# A nanobody against an archaeal sugar phosphate isomerase/epimerase

## The starting design

The starting design was a 113-residue nanobody (VHH) directed at a sugar phosphate isomerase/epimerase, or possibly one domain of it, from a Thermoplasmatota archaeon. All structures and binding changes described here were computed, and none was measured in the lab.

Target sequence: MRLYVELYFSPSGKDPLEVVESLKEIGFEPVVGEYDFAQDYDTPSEYSKMVEELTRALRGTDTRFRLITRKD

Starting binder sequence: QVQLVESGGGLVQPGRSLRLSCAASGYTISNKVVAWYRQAPGKQRELVASIFGDGSTKYADSVKGRFTISRDNGKNTVYLQMNSLKPEDTAVYYCNVVPPTYWGQGTQVTVSS

Backbone model:
Amino acid sequence: MRLYVELYFSPSGKDPLEVVESLKEIGFEPVVGEYDFAQDYDTPSEYSKMVEELTRALRGTDTRFRLITRKD
Amino acid sequence: QVQLVESGGGLVQPGRSLRLSCAASGYTISNKVVAWYRQAPGKQRELVASIFGDGSTKYADSVKGRFTISRDNGKNTVYLQMNSLKPEDTAVYYCNVVPPTYWGQGTQVTVSS
């Protein structure tokens, strides 16, 4: 399973470069195409942890996001 | 292959203008955040200006009123118009696109009498 993230940055928010670095630090990889970042997972527990970490990293940054999951 | 190519740098006298270009290939930048960063010798890289997908802009305080960032979607290119240049603007200027993260090689701007 793969979790995809689409980000929407704000001029009043945190610097987009810093936000991107935060996503990389928690294991998201940049992707080219319809989405911006992705991370693989195998279990529902891994999924929940990834979403918690992502939400924490984006808290207070005024960055909106959309999550999409996709099978292999 | 994604490439960002900066151009328009050079040596100019204080008070003069330069226009930097960042041309993208292999990647459409119209919906992306495109930014100019600069780095002077011995200093940390700093944000100069950003243009967001909706066309809104952000500037460092040190360049407000003198620099203007703009985008030409038809040419897949972002510009930085730099007016009233000062010696303190001397740096290598880098183009950056987010997301994901792409960097150009940089173009030198030198402001000196």

Residues are numbered sequentially along each chain, without an antibody numbering scheme.

The binder sat across a helix, nearby loops and a strand of the target. In CDR1, K32 formed a salt bridge with target D36, and V33 lay against target F9 and P16. In CDR2, F52 covered the target's F9, S10, P11 and P16. In CDR3, V98 met target F9, P16 and V20, P99 met F9, D36 and F37, and P100 rested on P30. Framework residues Y37 and W103 both leaned on L17 of the target helix.

Each variant carried swaps in the binder and was compared with the parent, the best design up to that point.

## Variant 1: F52M and Y102H

Introducing F52M and Y102H decreased the binder's predicted affinity. In the parent, F52 spread its ring over the target's F9–P11 loop, while Y102 in CDR3 only grazed target V32. The variant could not be placed reliably, so its contacts were unknown. Flexible methionine may have been a poor substitute for a flat ring, but histidine could also have contributed.

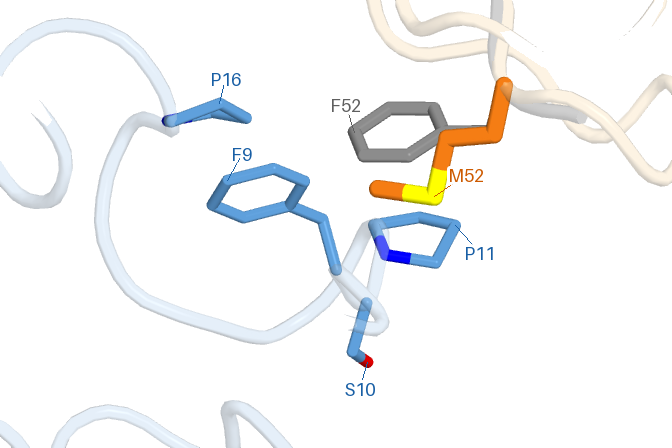
F52M near target F9, S10, P11 and P16, with the variant laid onto the parent's pose, the old side chain gray, the new one orange and target residues blue. These views use one predicted model apiece and draw its polar contacts as dashes; the description keeps to bonds found in a majority of the models.

## Variant 2: V33Y and V98R

When V33Y and V98R were modeled, the complex was strongly destabilized. Both valines had rested on target F9 and P16, with V98 also reaching V20, and no dependable pose remained. Arginine brought a long, charged side chain to a nonpolar patch, a plausible cost, though its effect could not be separated from the tyrosine's.

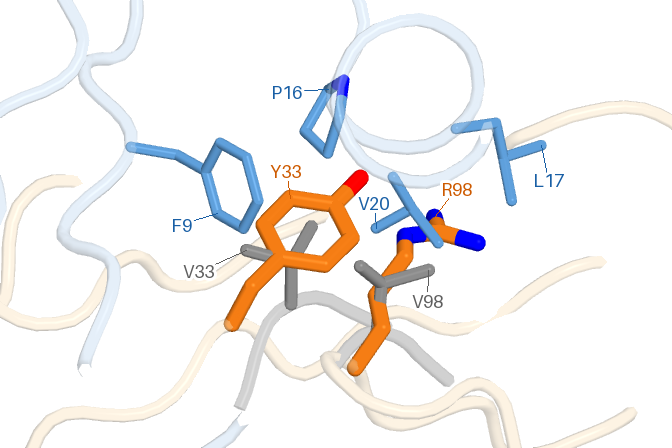
V98R and V33Y with target F9, P16, L17 and V20.

## Variant 3: F52M and K58Y

In the F52M/K58Y variant, predicted recognition of the target was poorer. The ring at 52 was again removed, this time along with a CDR2 lysine that brushed target P11 and G13. The pose was uncertain. Two losses sharing F52M cast suspicion on methionine, although it was never tested alone.

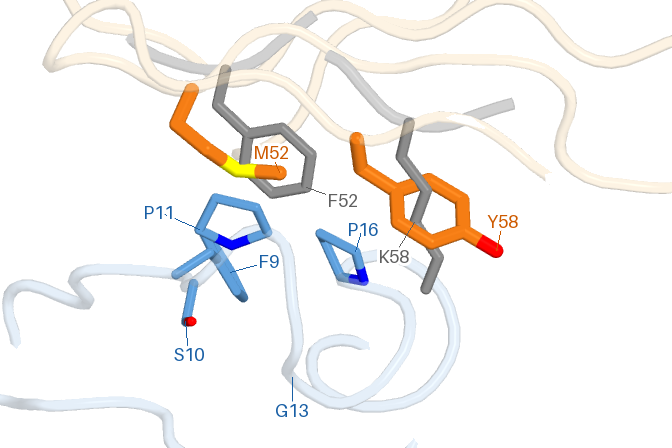
F52M and K58Y with target F9, S10, P11, G13 and P16.

## Variant 4: F52Q and P99H

With F52Q and P99H in place, modeled binding was weaker than the parent's. Glutamine replaced the aromatic cover of the target loop with a polar amide. Histidine replaced a proline that touched target F9, D36 and F37 and restricted the CDR3 backbone. Either change might explain why no convincing pose emerged.

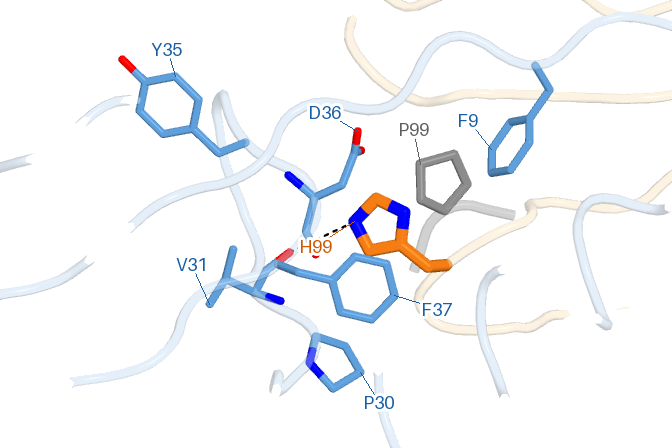
P99H with target F9, P30, V31, Y35, D36 and F37.

## Variant 5: S56E

The S56E swap did essentially nothing to predicted binding. Serine in CDR2 had barely reached target P11, and the longer glutamate settled against it. Proline offers no charge for a carboxylate to pair with, which may be why the closer contact earned nothing. The starting design remained the parent.

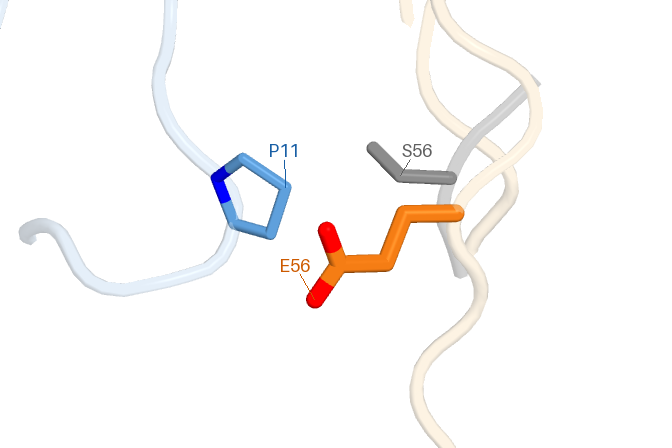
S56E beside target P11.

## Variant 6: F52Y and Y102F

Introducing F52Y and Y102F increased predicted affinity, and this variant became the parent. Y52 kept the phenylalanine's contacts with target F9, S10, P11 and P16. F102 lay against target V32, which the tyrosine had only grazed, and binder S56 closed on P11.

One ring thus gained a hydroxyl and the other lost one. Keeping an aromatic at 52 while offering V32 a less polar partner made chemical sense, but neither swap could be credited separately.

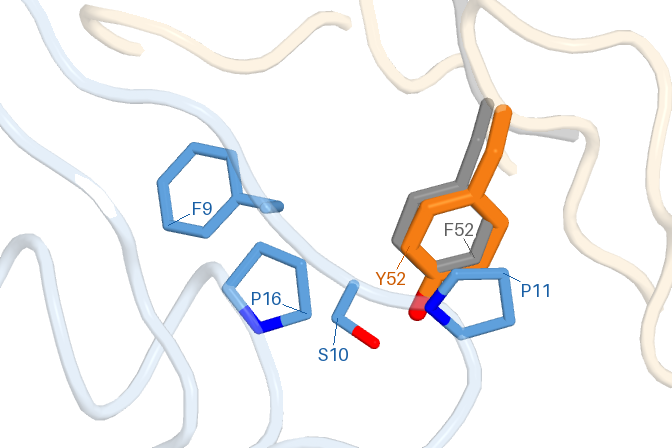
F52Y with target F9, S10, P11 and P16.

## Variant 7: V33Y and V98F

When V33Y and V98F were modeled, the complex was destabilized. Y33 kept target P16 but lost F9, while F98 retained the valine's partners and added L17. Binder P99 and P100 picked up target F37 and V31, respectively, but Y52 left P16 and S56 left P11. The two larger rings may have crowded the site and displaced CDR2.

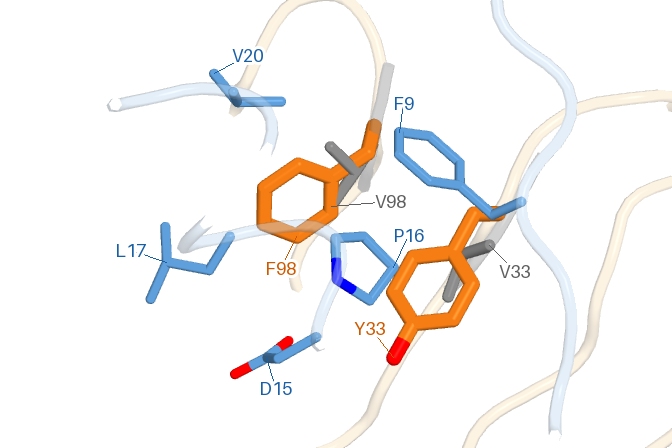
V98F and V33Y with target F9, D15, P16, L17 and V20.

## Variant 8: K32Y

In the K32Y variant, predicted recognition was intact but no better, so the parent kept its lysine. The salt bridge to target D36 gave way to a hydrogen bond with the backbone of target G33. Binder V98 gained L17 and P99 gained F37, while S56 lost P11 and P100 lost P30. These exchanges apparently balanced, suggesting that the salt bridge was replaceable.

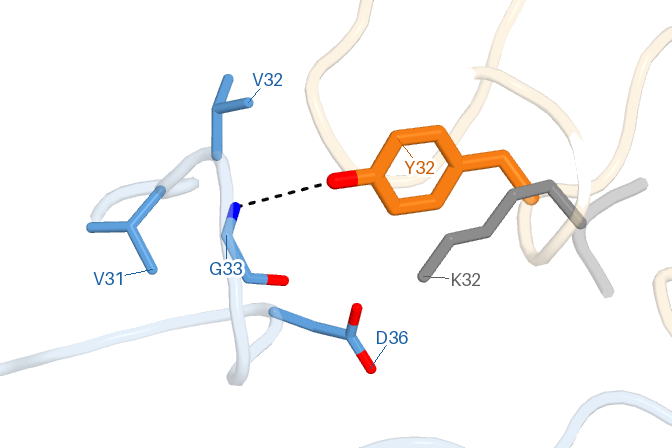
K32Y with target V31, V32, G33 and D36.

## Variant 9: P99G and P100W

With P99G and P100W in place, modeled binding was much weaker than the parent's. P99 had touched target F9 and D36, and P100 had touched P30, but the variant found no reliable pose. Glycine removes a side chain and frees the backbone, while tryptophan demands considerable room. Loosening CDR3, overfilling the site or both could have been responsible.

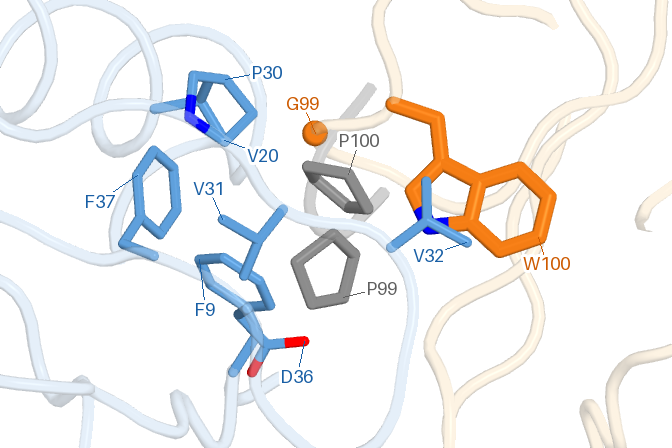
P100W and P99G with target F9, V20, P30, V31, V32, D36 and F37.

## Variant 10: P99R and P100V

The P99R/P100V variant sharply reduced predicted binding. The same proline contacts were at stake, and again the pose was unresolved. Arginine might in principle have paired with target D36, but nothing supported such a bridge. Every variant so far that replaced P99 had lost ground, consistent with a role in shaping CDR3, though each carried a second swap.

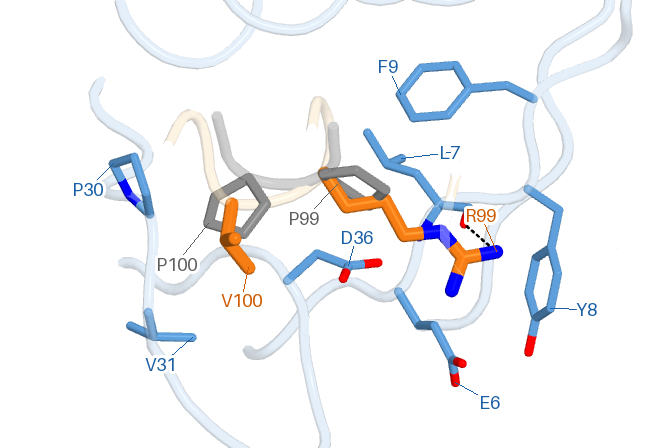
P99R and P100V with target E6, L7, Y8, F9, P30, V31 and D36.

## Variant 11: K58V and V98W

Introducing K58V and V98W greatly decreased predicted affinity. In this parent, K58 lay against target P11 and hydrogen-bonded to its backbone, a bond that a valine side chain cannot make. Tryptophan was probably too large for V98's place among target F9, P16 and V20. With no trustworthy pose, both explanations remained inferences.

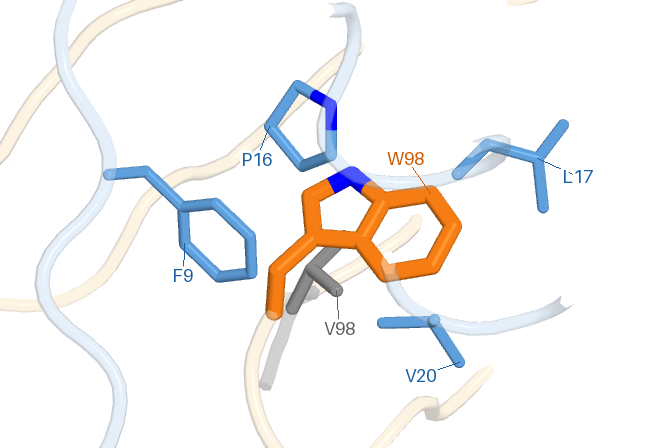
V98W with target F9, P16, L17 and V20.

## Variant 12: K58F and T101I

When K58F and T101I were modeled, the complex was destabilized. In CDR3, I101 kept the threonine's contact with target V20 and added L17, which binder V98 also reached. However, F58 made no lasting contact, forfeiting the hydrogen bond to target P11. Binder S56 also lost P11, and F102 lost V32. Extra nonpolar contact on the helix apparently did not repay the losses on the loops.

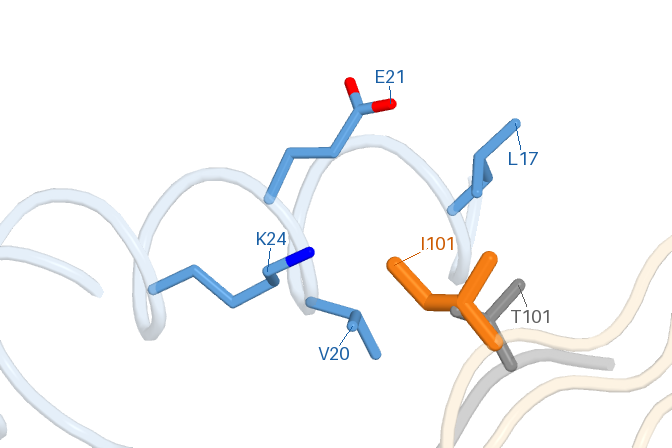
T101I with target L17, V20, E21 and K24.

## Variant 13: P100F

In the P100F variant, predicted recognition was far better, and it became the parent. Proline had rested on target P30, whereas phenylalanine spanned P30 and V32. Binder P99 shifted from target F9 toward P30 and F37, and K32 gained a salt bridge with target E6. S56 lost P11, and V98 lost P16.

Because this swap came alone, the gain belonged to it. A flat, nonpolar ring seemed to suit this hydrophobic loop. The earlier losses with tryptophan and valine here may have reflected their shapes or the accompanying removal of P99.

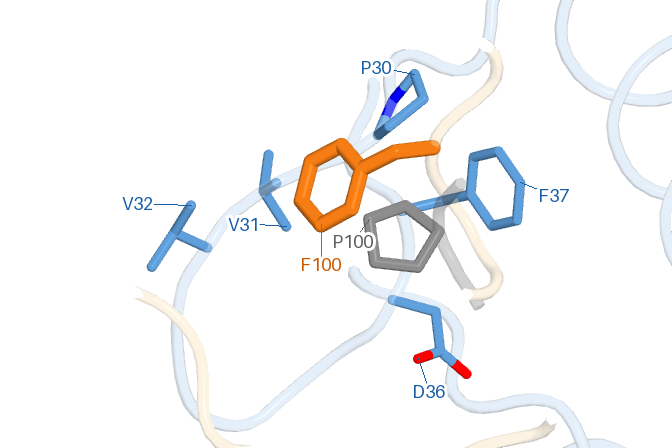
P100F with target P30, V31, V32, D36 and F37.

## Variant 14: V33Y

With V33Y alone in place, modeled binding was about the same as the parent's, and the swap was set aside. Tyrosine kept target P16 and gave up F9. Binder V98 regained P16 as Y52 lost it, and K32 lost its bridge to E6. This tolerance pointed to the swaps at 98 as the likelier problem in variants 2 and 7, although those had different parents.

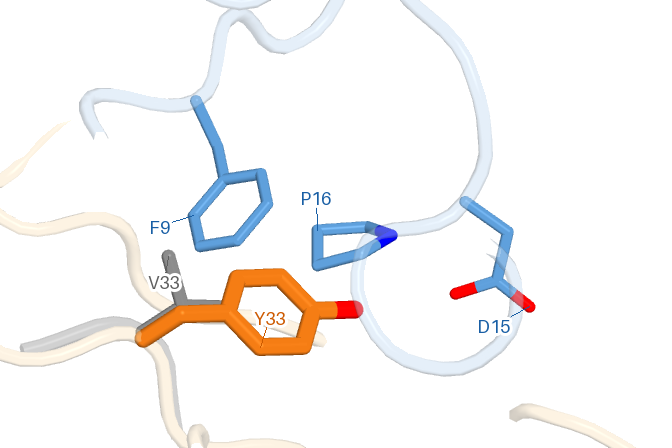
V33Y with target F9, D15 and P16.

## Variant 15: V33Y and N96V

The V33Y/N96V variant improved predicted binding and became the parent. In CDR3, N96 had scarcely touched target L17, whereas V96 sat against it. Y33 again left F9 but now met both P16 and L17. Target P16 passed from Y52 to V98, and binder T101 lost both L17 and a hydrogen bond to target K24.

Since V33Y alone had been neutral on the same parent, adding N96V made the difference, though it might have needed Y33 alongside it. Replacing a polar amide with a small hydrocarbon plausibly gave the leucine a better neighbor.

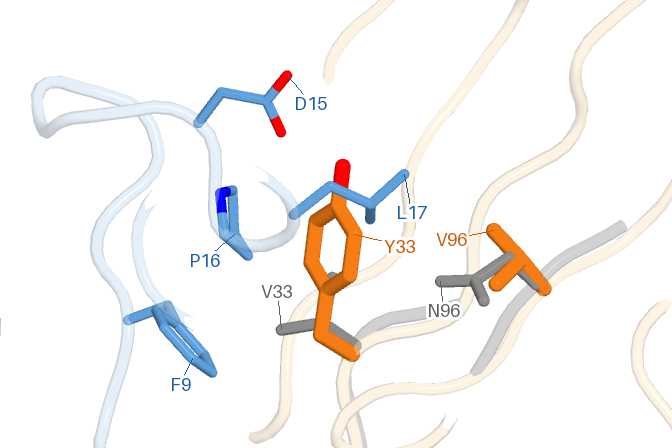
V33Y and N96V with target F9, D15, P16 and L17.

## Variant 16: P99S and F100Y

Introducing P99S and F100Y greatly decreased predicted affinity, so the parent was retained. P99 had fitted against target P30, D36 and F37, but serine only skimmed these and V20. F100 had covered target P30, V31 and V32, while Y100 held no stable contact. Binder V2 took over V32 from Y27, V96 lost L17, and T101 lost V20. CDR3 appeared to have loosened, whether from the missing proline, the added hydroxyl or both.

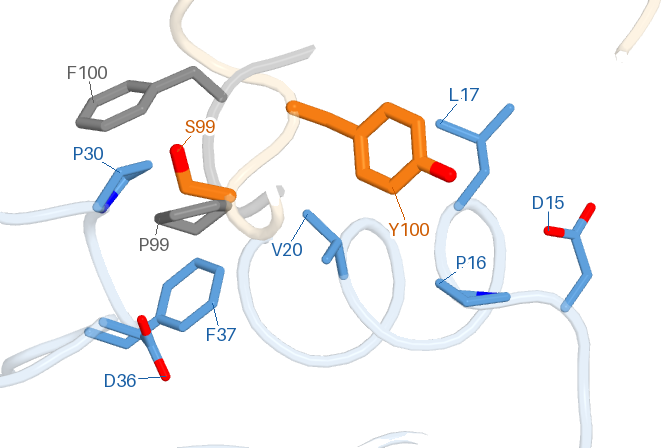
F100Y and P99S with target D15, P16, L17, V20, P30, D36 and F37.

## The final design

The best design was variant 15, carrying V33Y, F52Y, N96V, P100F and Y102F. It had a confidently modeled interface and was predicted to bind far better than the start.

Final binder sequence: QVQLVESGGGLVQPGRSLRLSCAASGYTISNKYVAWYRQAPGKQRELVASIYGDGSTKYADSVKGRFTISRDNGKNTVYLQMNSLKPEDTAVYYCVVVPFTFWGQGTQVTVSS

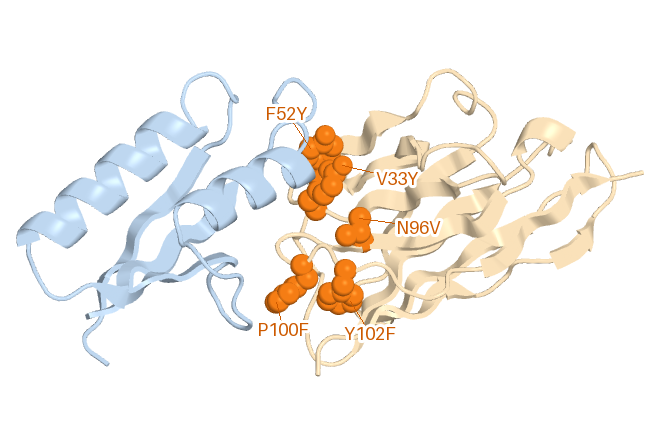
The whole final complex, with the target pale blue, the binder pale orange and side chains that differ from the start as orange spheres.

## What this target wants from a binder

The predictions favored mostly nonpolar side chains of well-matched size. On the target's P30–V32 loop, they favored phenylalanine at binder position 100, the clearest single gain, with Y27 also touching V32. Beside it, they favored keeping P99 against target P30, D36 and F37. F102 arrived with a gain but was not among the final design's main contacts.

On the target helix, they favored compact valines at 96 and 98. Binder V96, Y33, Y37 and W103 surrounded L17, while V98 fitted against F9, P16 and V20, and T101 also met V20. On the F9–P11 loop, they favored an aromatic ring at 52 and a lysine at 58 able to hydrogen-bond to the backbone of P11. Position 32 accepted either lysine pairing with target D36 or tyrosine bonding to G33.

The changes to avoid were large or charged residues at 98, nonaromatic residues at 52, and replacement of P99 or K58, although all of these were tested only alongside other swaps.